# Substitutions in a minibinder against a Stella acetyltransferase

The target was an N-acetylglutamate synthase-like GNAT family acetyltransferase from Stella.

Target sequence: MIAGLRRATAVDATRVAALVDRSYGHYVARIGQKPYPMTVDYAEAIQAMRGFVVEREHRLVGFLLLEATRDHMMVENVAIDPGHQGTGMGRALMELAEAEALGAGLTELRLYTHQMMTENQAIYRRLGYVEYERKVVGGRPRVYMCKTLSRRHV

Starting binder sequence: MRVRDILSEEEYEAFLDWLNDEGVGYRDFEPDSEEEEDELLREILELLKELGFEGFEEYREYVESQ

Modelled complex:
């Protein structure tokens, strides 16, 4: 249970964009351009996809954006406020993504990360993701990863 | 051989400080044991080599010069 978790709506868009800017801004120097999440129109994305925010003391401190397809769930974004890192929220949001995929009848999650975000690649590998493709998209070298989920019977 | 045994104490602390300042990275997926921490850090260093950096120090200098 993530305290303050709720579905995102279009009225959250400005605050989500601000959270993404705080969470990804340091990557600009590392990769020499804005990470893709800092370029997204979140009003449109939230309306088209399945979004969640974590709100605490009237601030958005977490964001998860998912897109269900016919055969997999795409984790489009996971963002944590810098002041709330190291609290387990990132792990909890990725666990939510898995639960949402299973609840939608999907057993595969997919995501990508910028090639220079090596710590994120390592984290996703530890969470059970495996690389399946590398591709330059919009000038951004991406590492695409997937995880197959198992259902447990009691 | 652990990453702590490969890097000087100063280099190791700088590596952890850098990782703790990054977005959704290391801090949110805190390892359950010292062994898991070492495996994660080793994997990051190996990914840096795949990118063409000799090690963390060269990578840090590149990032700081951008």

All structures were modeled and all binding outcomes predicted from them, rather than measured.

## Step 1. Positions 27 and 28

With R to H at position 27 and D to T at position 28, in binder helix 2, predicted affinity fell sharply. R27 had rested against target Q85, and D28 against target I80 and Q85. The variant could not be placed reliably, and neither substitution could be singled out. The starting binder remained the parent sequence.

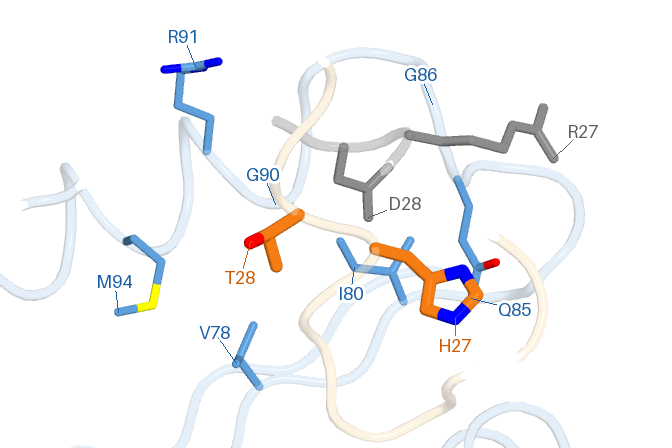
R to H at position 27 and D to T at position 28, with old side chains gray, new ones orange, and target residues including I80 and Q85 blue. Dashes in these pictures mark polar contacts in a single prediction; only those that persist from model to model count as bonds in the text.

## Step 2. Positions 47 and 48

Computationally, the binder carrying L to M at position 47 and L to D at position 48 bound far less favorably than the parent sequence and was dropped. In helix 3, L47 had covered target T118, Q121 and A122, while L48 grazed T118. No dependable complex emerged. Putting a charge in place of a helical leucine may have been costly, though the methionine could also have contributed.

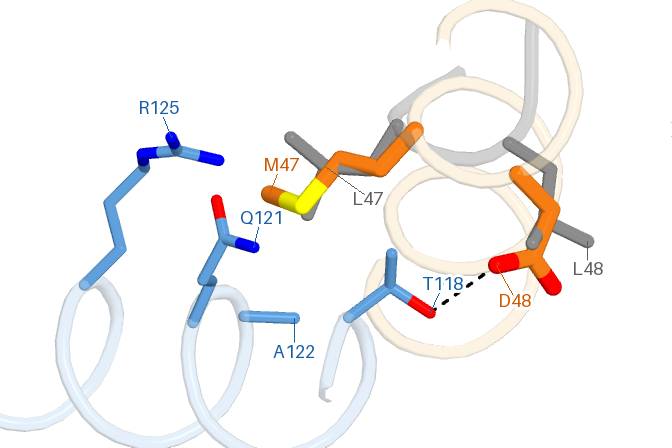
L to M at position 47 and L to D at position 48, beside target T118, Q121, A122 and R125.

## Step 3. Positions 30 and 62

After E to K at position 30 and Y to Q at position 62, predicted affinity was about the same, and neither was kept. Loop residue E30 had brushed target R91, and Y62 in helix 4 had leaned on target M116. Neither replacement held a lasting contact. New hydrogen bonds from binder D28 to the backbone of target T87 and G90 may have compensated.

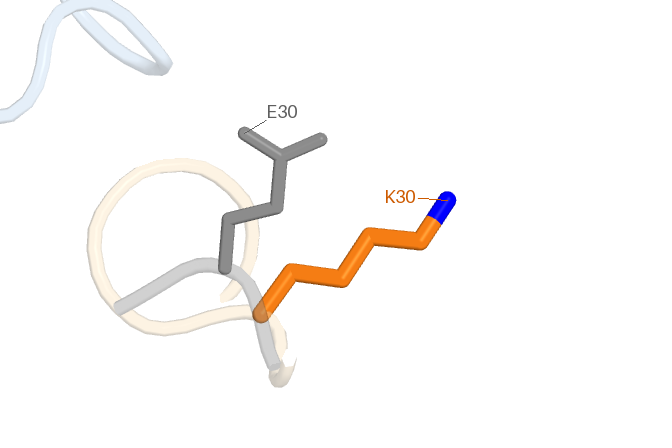
E to K at position 30, with no target residue close enough to draw.

## Step 4. Position 25

The G to L change at position 25 helped predicted binding and entered the parent sequence. This helix 2 glycine had only skimmed target E119, N120 and I123, whereas leucine settled against target V78, I123 and Y124. It probably filled a hydrophobic space that glycine left empty, and may also have steadied the helix. Binder L19 gained packing on target E119 and binder E22 a backbone hydrogen bond to target Y27, while binder L40 left target I123.

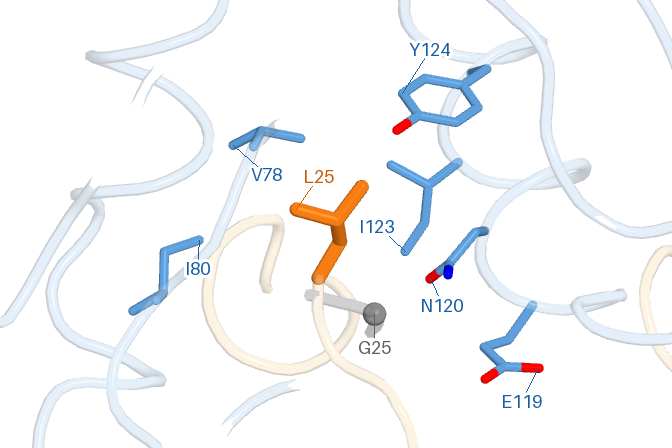
G to L at position 25, among target V78, I80, E119, N120, I123 and Y124.

## Step 5. Position 28

Our calculations indicated that D to P at position 28 strongly disfavored complex formation, so aspartate stayed. It had hydrogen-bonded to the backbone of target G86 and sat against target G90. The variant had no credible placement. Proline cannot accept hydrogen bonds through its side chain and may also have distorted helix 2.

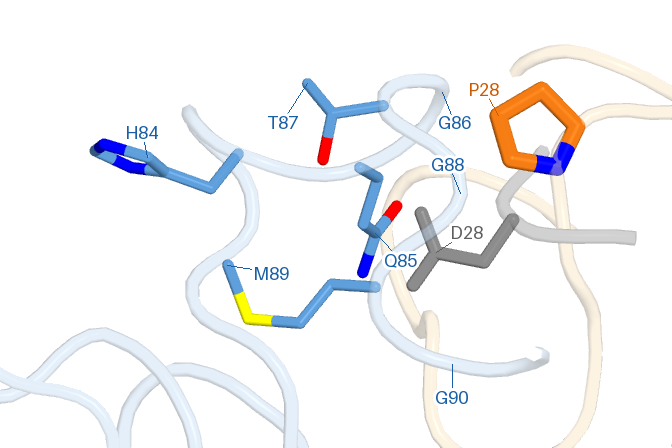
D to P at position 28, laid onto the earlier pose beside target H84 through G90.

## Step 6. Positions 43 and 63

With E to D at position 43 and V to I at position 63, predicted affinity stayed roughly level, leaving the parent sequence unchanged. The shorter acid gave up a salt bridge to target R125 and merely brushed it and A122. I63 did not maintain valine's contact with target R30. Binder L47 gained packing on target R125, perhaps offsetting these losses.

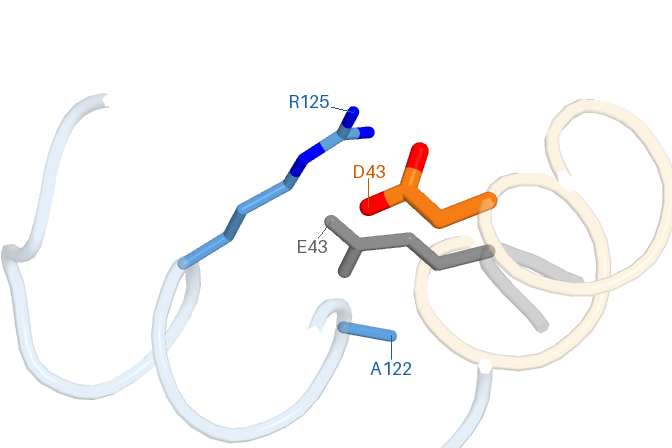
E to D at position 43, near target A122 and R125.

## Step 7. Positions 22 and 29

Computationally, the binder carrying E to N at position 22 and F to N at position 29 bound much less favorably and was discarded. E22 had made backbone hydrogen bonds to target H26 and Y27 and a salt bridge to target R30. Loop residue F29 had nestled among target G90, R91, M94, I123 and L127. Losing either the charge or the aromatic ring could explain why no convincing complex formed.

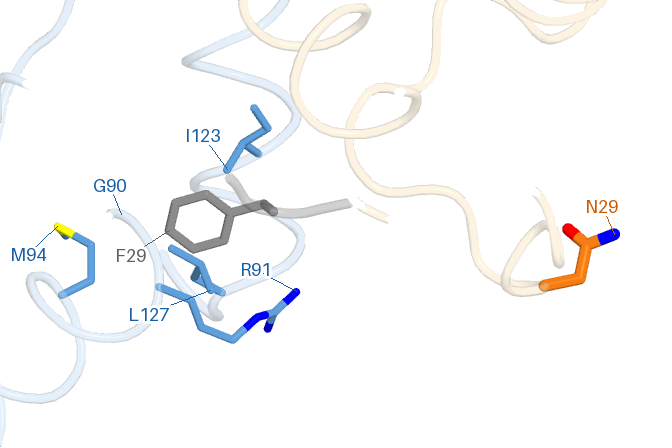
F to N at position 29, laid onto the earlier pose among target G90, R91, M94, I123 and L127.

## Step 8. Positions 47 and 51

After L to P at position 47 and L to V at position 51, predicted affinity was lower, so both leucines stayed. P47 retained target T118 but lost Q121 and A122, and V51 retained target M116 but lost Q115. The smaller side chains probably covered this surface less well, and proline may have strained helix 3.

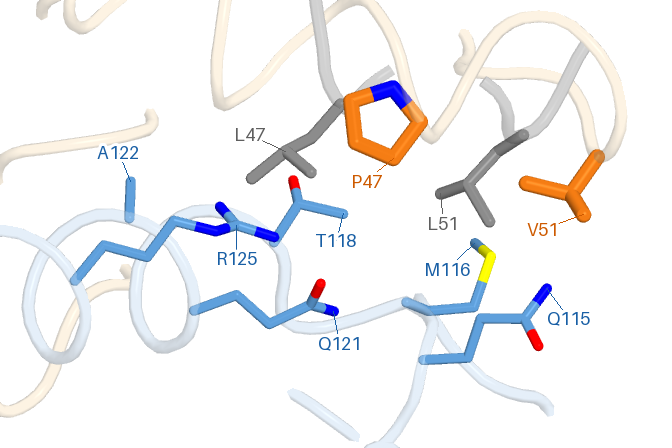
L to P at position 47 and L to V at position 51, facing target Q115, M116, T118, Q121 and A122.

## Step 9. Positions 22 and 40

Changing E to D at position 22 and L to R at position 40 was roughly neutral for predicted binding, and neither was retained. D22 reproduced glutamate's contacts, including the salt bridge to target R30, suggesting that either acid could serve. L40 had lain against target A122 and R126. Arginine instead met target I123 and brought its positive charge near R126, with no evident net penalty.

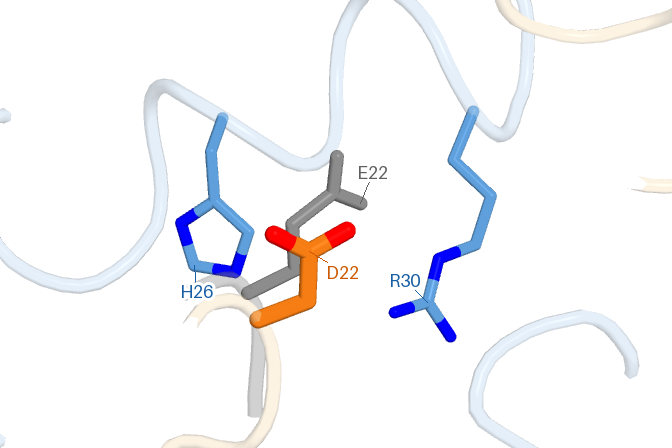
E to D at position 22, beside target H26 and R30.

## Step 10. Positions 25 and 43

Our calculations indicated that L to F at position 25 with E to M at position 43 strongly disfavored complex formation, and the pair was dropped. L25 had fitted against target V78, I123 and Y124, and E43 had paired with target R125. The variant found no reliable position. Since that salt bridge had seemed dispensable in step 6, an oversized ring at position 25 was the likelier cause.

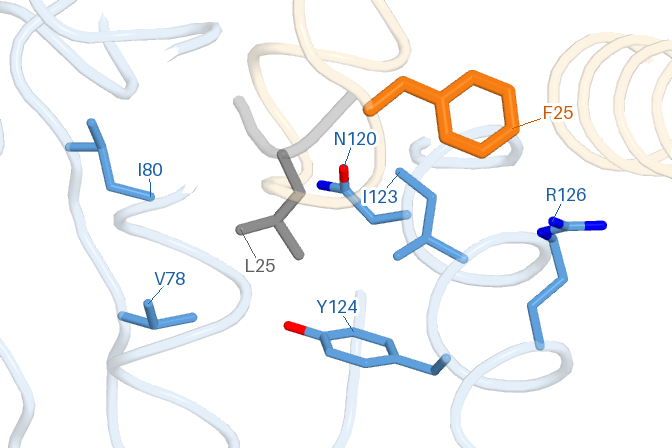
L to F at position 25, laid onto the earlier pose near target V78, I80, I123 and Y124.

## Step 11. Position 22

With E to Q at position 22, predicted affinity dropped steeply, so glutamate stayed. From helix 1, it had engaged target H26, Y27 and R30, whereas the variant gave no trustworthy complex. Glutamine is nearly the same size but uncharged. Together with the tolerated aspartate, this suggested that negative charge mattered here.

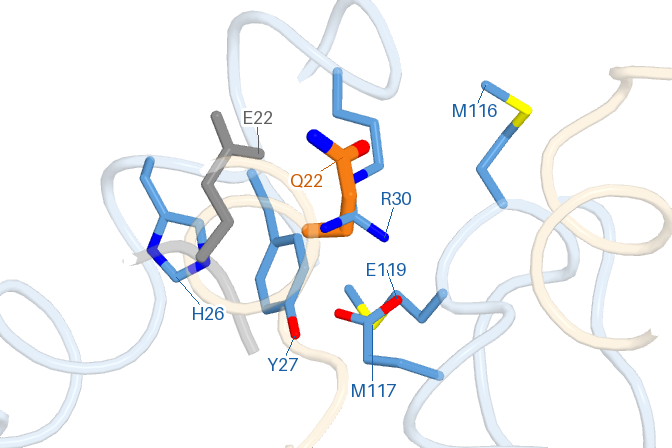
E to Q at position 22, laid onto the earlier pose near target H26, Y27 and R30.

## Step 12. Positions 24 and 48

Computationally, the binder carrying V to P at position 24 and L to I at position 48 bound more favorably and became the parent sequence. V24 had contacted target Y27 through packing and a backbone hydrogen bond. Proline gave up the bond but spread across target H26, Y27 and Q85. I48 met target T118 as leucine had, so the proline was the more plausible, though unproven, source of the gain. Binder E22 lost its bond to target Y27 and exchanged its salt bridge with target R30 for a backbone hydrogen bond.

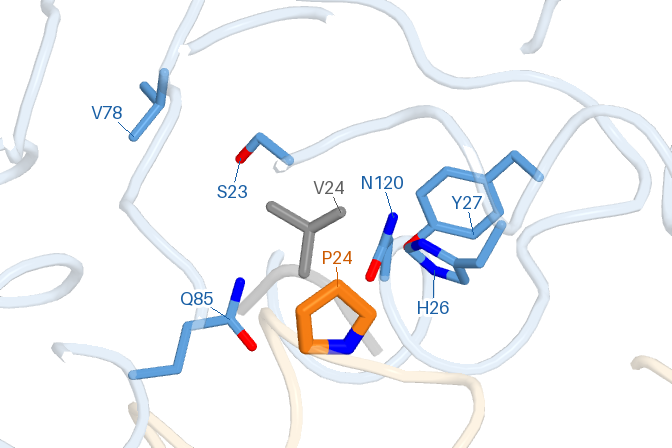
V to P at position 24, beside target H26, Y27 and Q85.

## Step 13. Positions 36 and 48

After E to W at position 36 and I to T at position 48, predicted affinity was far lower, and neither was kept. Tryptophan replaced a salt bridge to target R126 with simple packing, while the smaller, more polar threonine lost hold of target T118. Either loss along helix 3 could have been responsible.

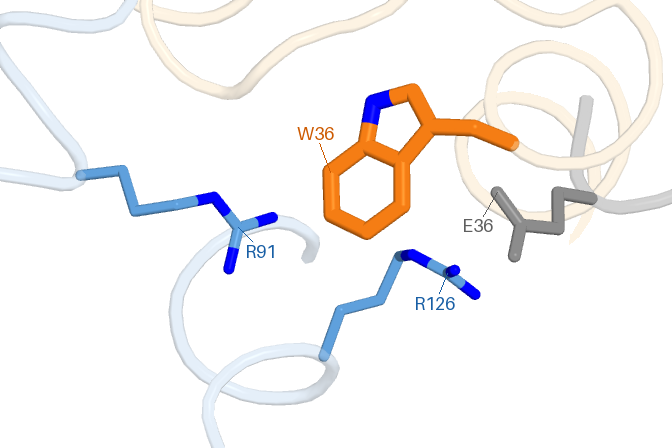
E to W at position 36, near target R91 and R126.

## Step 14. Positions 22 and 40

Changing E to K at position 22 and L to Y at position 40 hurt predicted binding, so the parent sequence stood. K22 lost the backbone hydrogen bonds to target H26 and R30. Y40 kept leucine's contacts with target A122 and R126, adding target I123 and a hydrogen bond to the backbone of target E119. A positive charge near target R30 may have outweighed those additions.

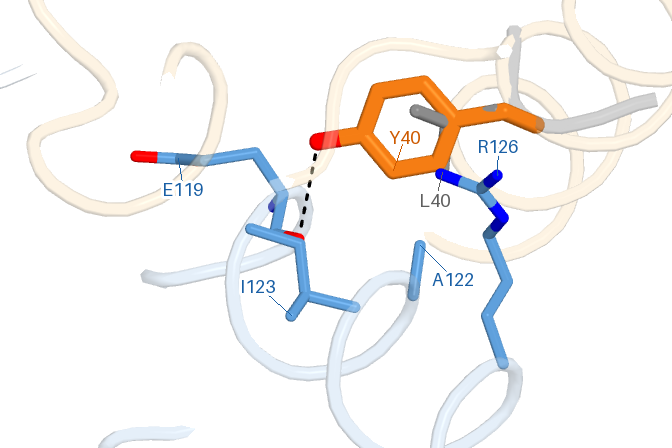
L to Y at position 40, against target E119, A122, I123 and R126.

## Step 15. Positions 9 and 63

Our calculations indicated that E to P at position 9 with V to I at position 63 favored complex formation, and both were carried forward. Position 9 had no persistent target contact before or after. I63 kept valine's contact with target R30 and also reached M116. Binder Y59 gained a hydrogen bond to target T118, and binder Q66 one to the backbone of target A29. Helix 4 may have seated better, but isoleucine had brought no such gain in step 6, so any benefit seemed to depend on context.

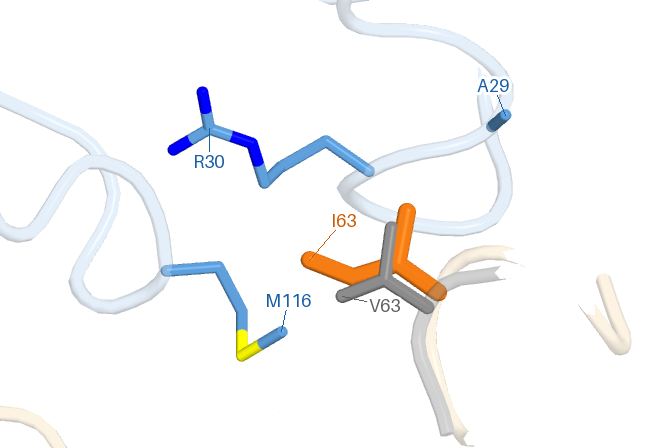
V to I at position 63, near target A29, R30 and M116.

## Step 16. Position 25

With L to Q at position 25, predicted affinity went down sharply, and leucine stayed. It had lain against target N120, I123 and Y124, whereas glutamine hydrogen-bonded to target Y27 instead. Binder F29 also lost contact with target G90. The polar bond apparently could not replace the hydrophobic packing.

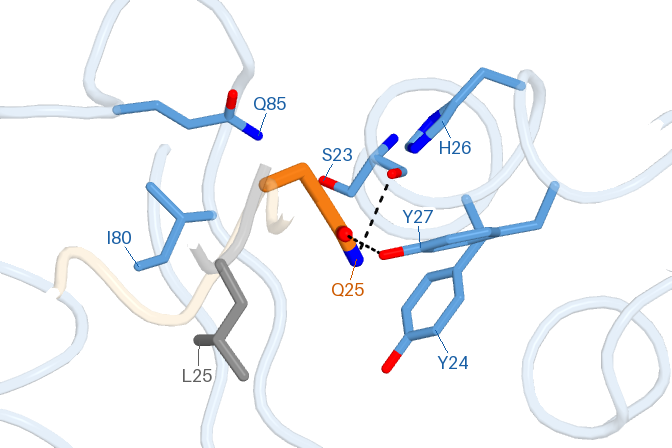
L to Q at position 25, with the old binder laid onto the new pose near target H26, Y27, I80 and Q85.

## Step 17. Positions 30 and 43

Computationally, the binder carrying E to P at position 30 and E to D at position 43 bound more favorably and became the parent sequence. Position 30 remained off the interface, and both acids at 43 only grazed target A122, with aspartate also brushing R125. Binder R27 gained a hydrogen bond to target Q85, but binder D28 lost those to target T87 and G90, and binder F53 left target M116. The contacts did not explain the gain, though proline may have stiffened the loop beside binder F29.

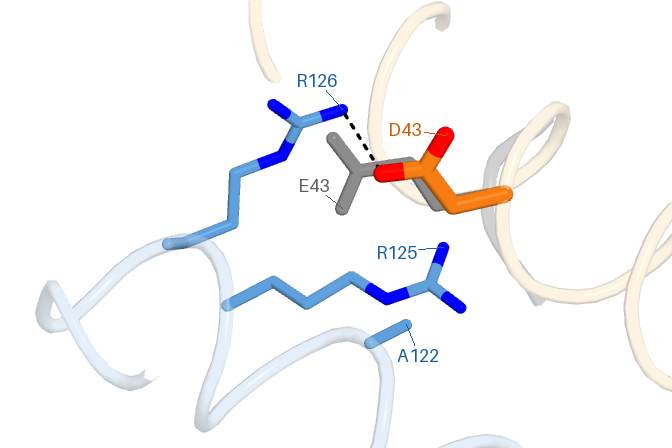
E to D at position 43, near target A122, R125 and R126.

## Step 18. Positions 40 and 43

After L to W at position 40 and D to E at position 43, predicted affinity was much lower, and the pair was discarded. W40 kept target I123 and R126 but lost A122, while position 43 remained peripheral. Binder I48 and Y59 both lost packing on target T118. Since earlier parent sequences had carried E43, the bulky tryptophan was the likelier cause.

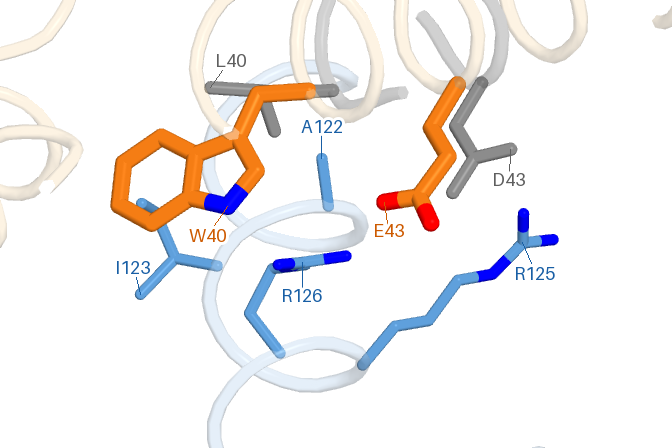
L to W at position 40 and D to E at position 43, beside target A122, I123, R125 and R126.

## The best design

The binder from step 17 was the best overall, with a confidently modeled interface and far better predicted binding than the start. It carried the new residues P9, P24, L25, P30, D43, I48 and I63.

Final binder sequence: MRVRDILSPEEYEAFLDWLNDEGPLYRDFPPDSEEEEDELLRDILELIKELGFEGFEEYREYIESQ

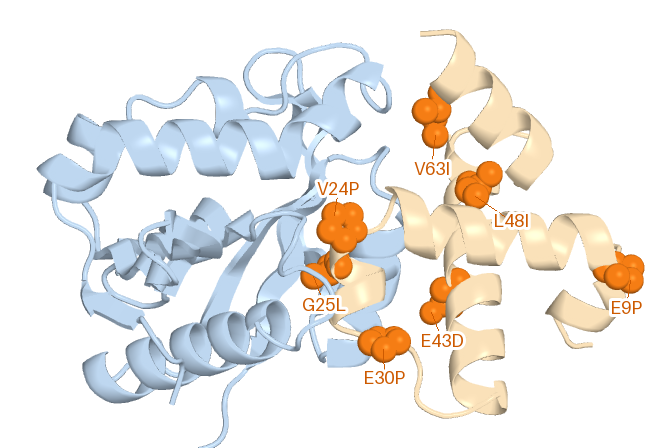
The final complex, with the target pale blue, the binder pale orange and side chains that differ from the start as orange spheres.

## What this target wanted from a binder

The predictions favored hydrophobic side chains around the target helix running from T118 to L127. The clearest case was leucine at binder position 25, against target I123 and Y124, which beat glycine and glutamine in single substitutions. Binder F29 supplied an aromatic ring beside target M94 and L127, while binder L40, I44, L47, I48 and L51 formed an aliphatic strip along that helix and the preceding loop. Binder Y59, Y62 and I63 gathered around target M116. Support for these other positions came only from contacts or paired substitutions.

Among polar residues, the predictions favored an acid at binder position 22, near target H26 and R30, although its salt bridge did not persist. They also favored aspartate at 28, against the backbone of the target's G86 loop. Binder E39 and E50 paired with target R126 and R134 but were never varied.

Proline appeared in improved variants at binder positions 9, 24 and 30, but was disfavored at 28 and, in a pair, at 47. The predictions also argued against glutamine at 22 or 25 and, less certainly, against polar residues at 29 or 48 and aromatic bulk at 25 or 40.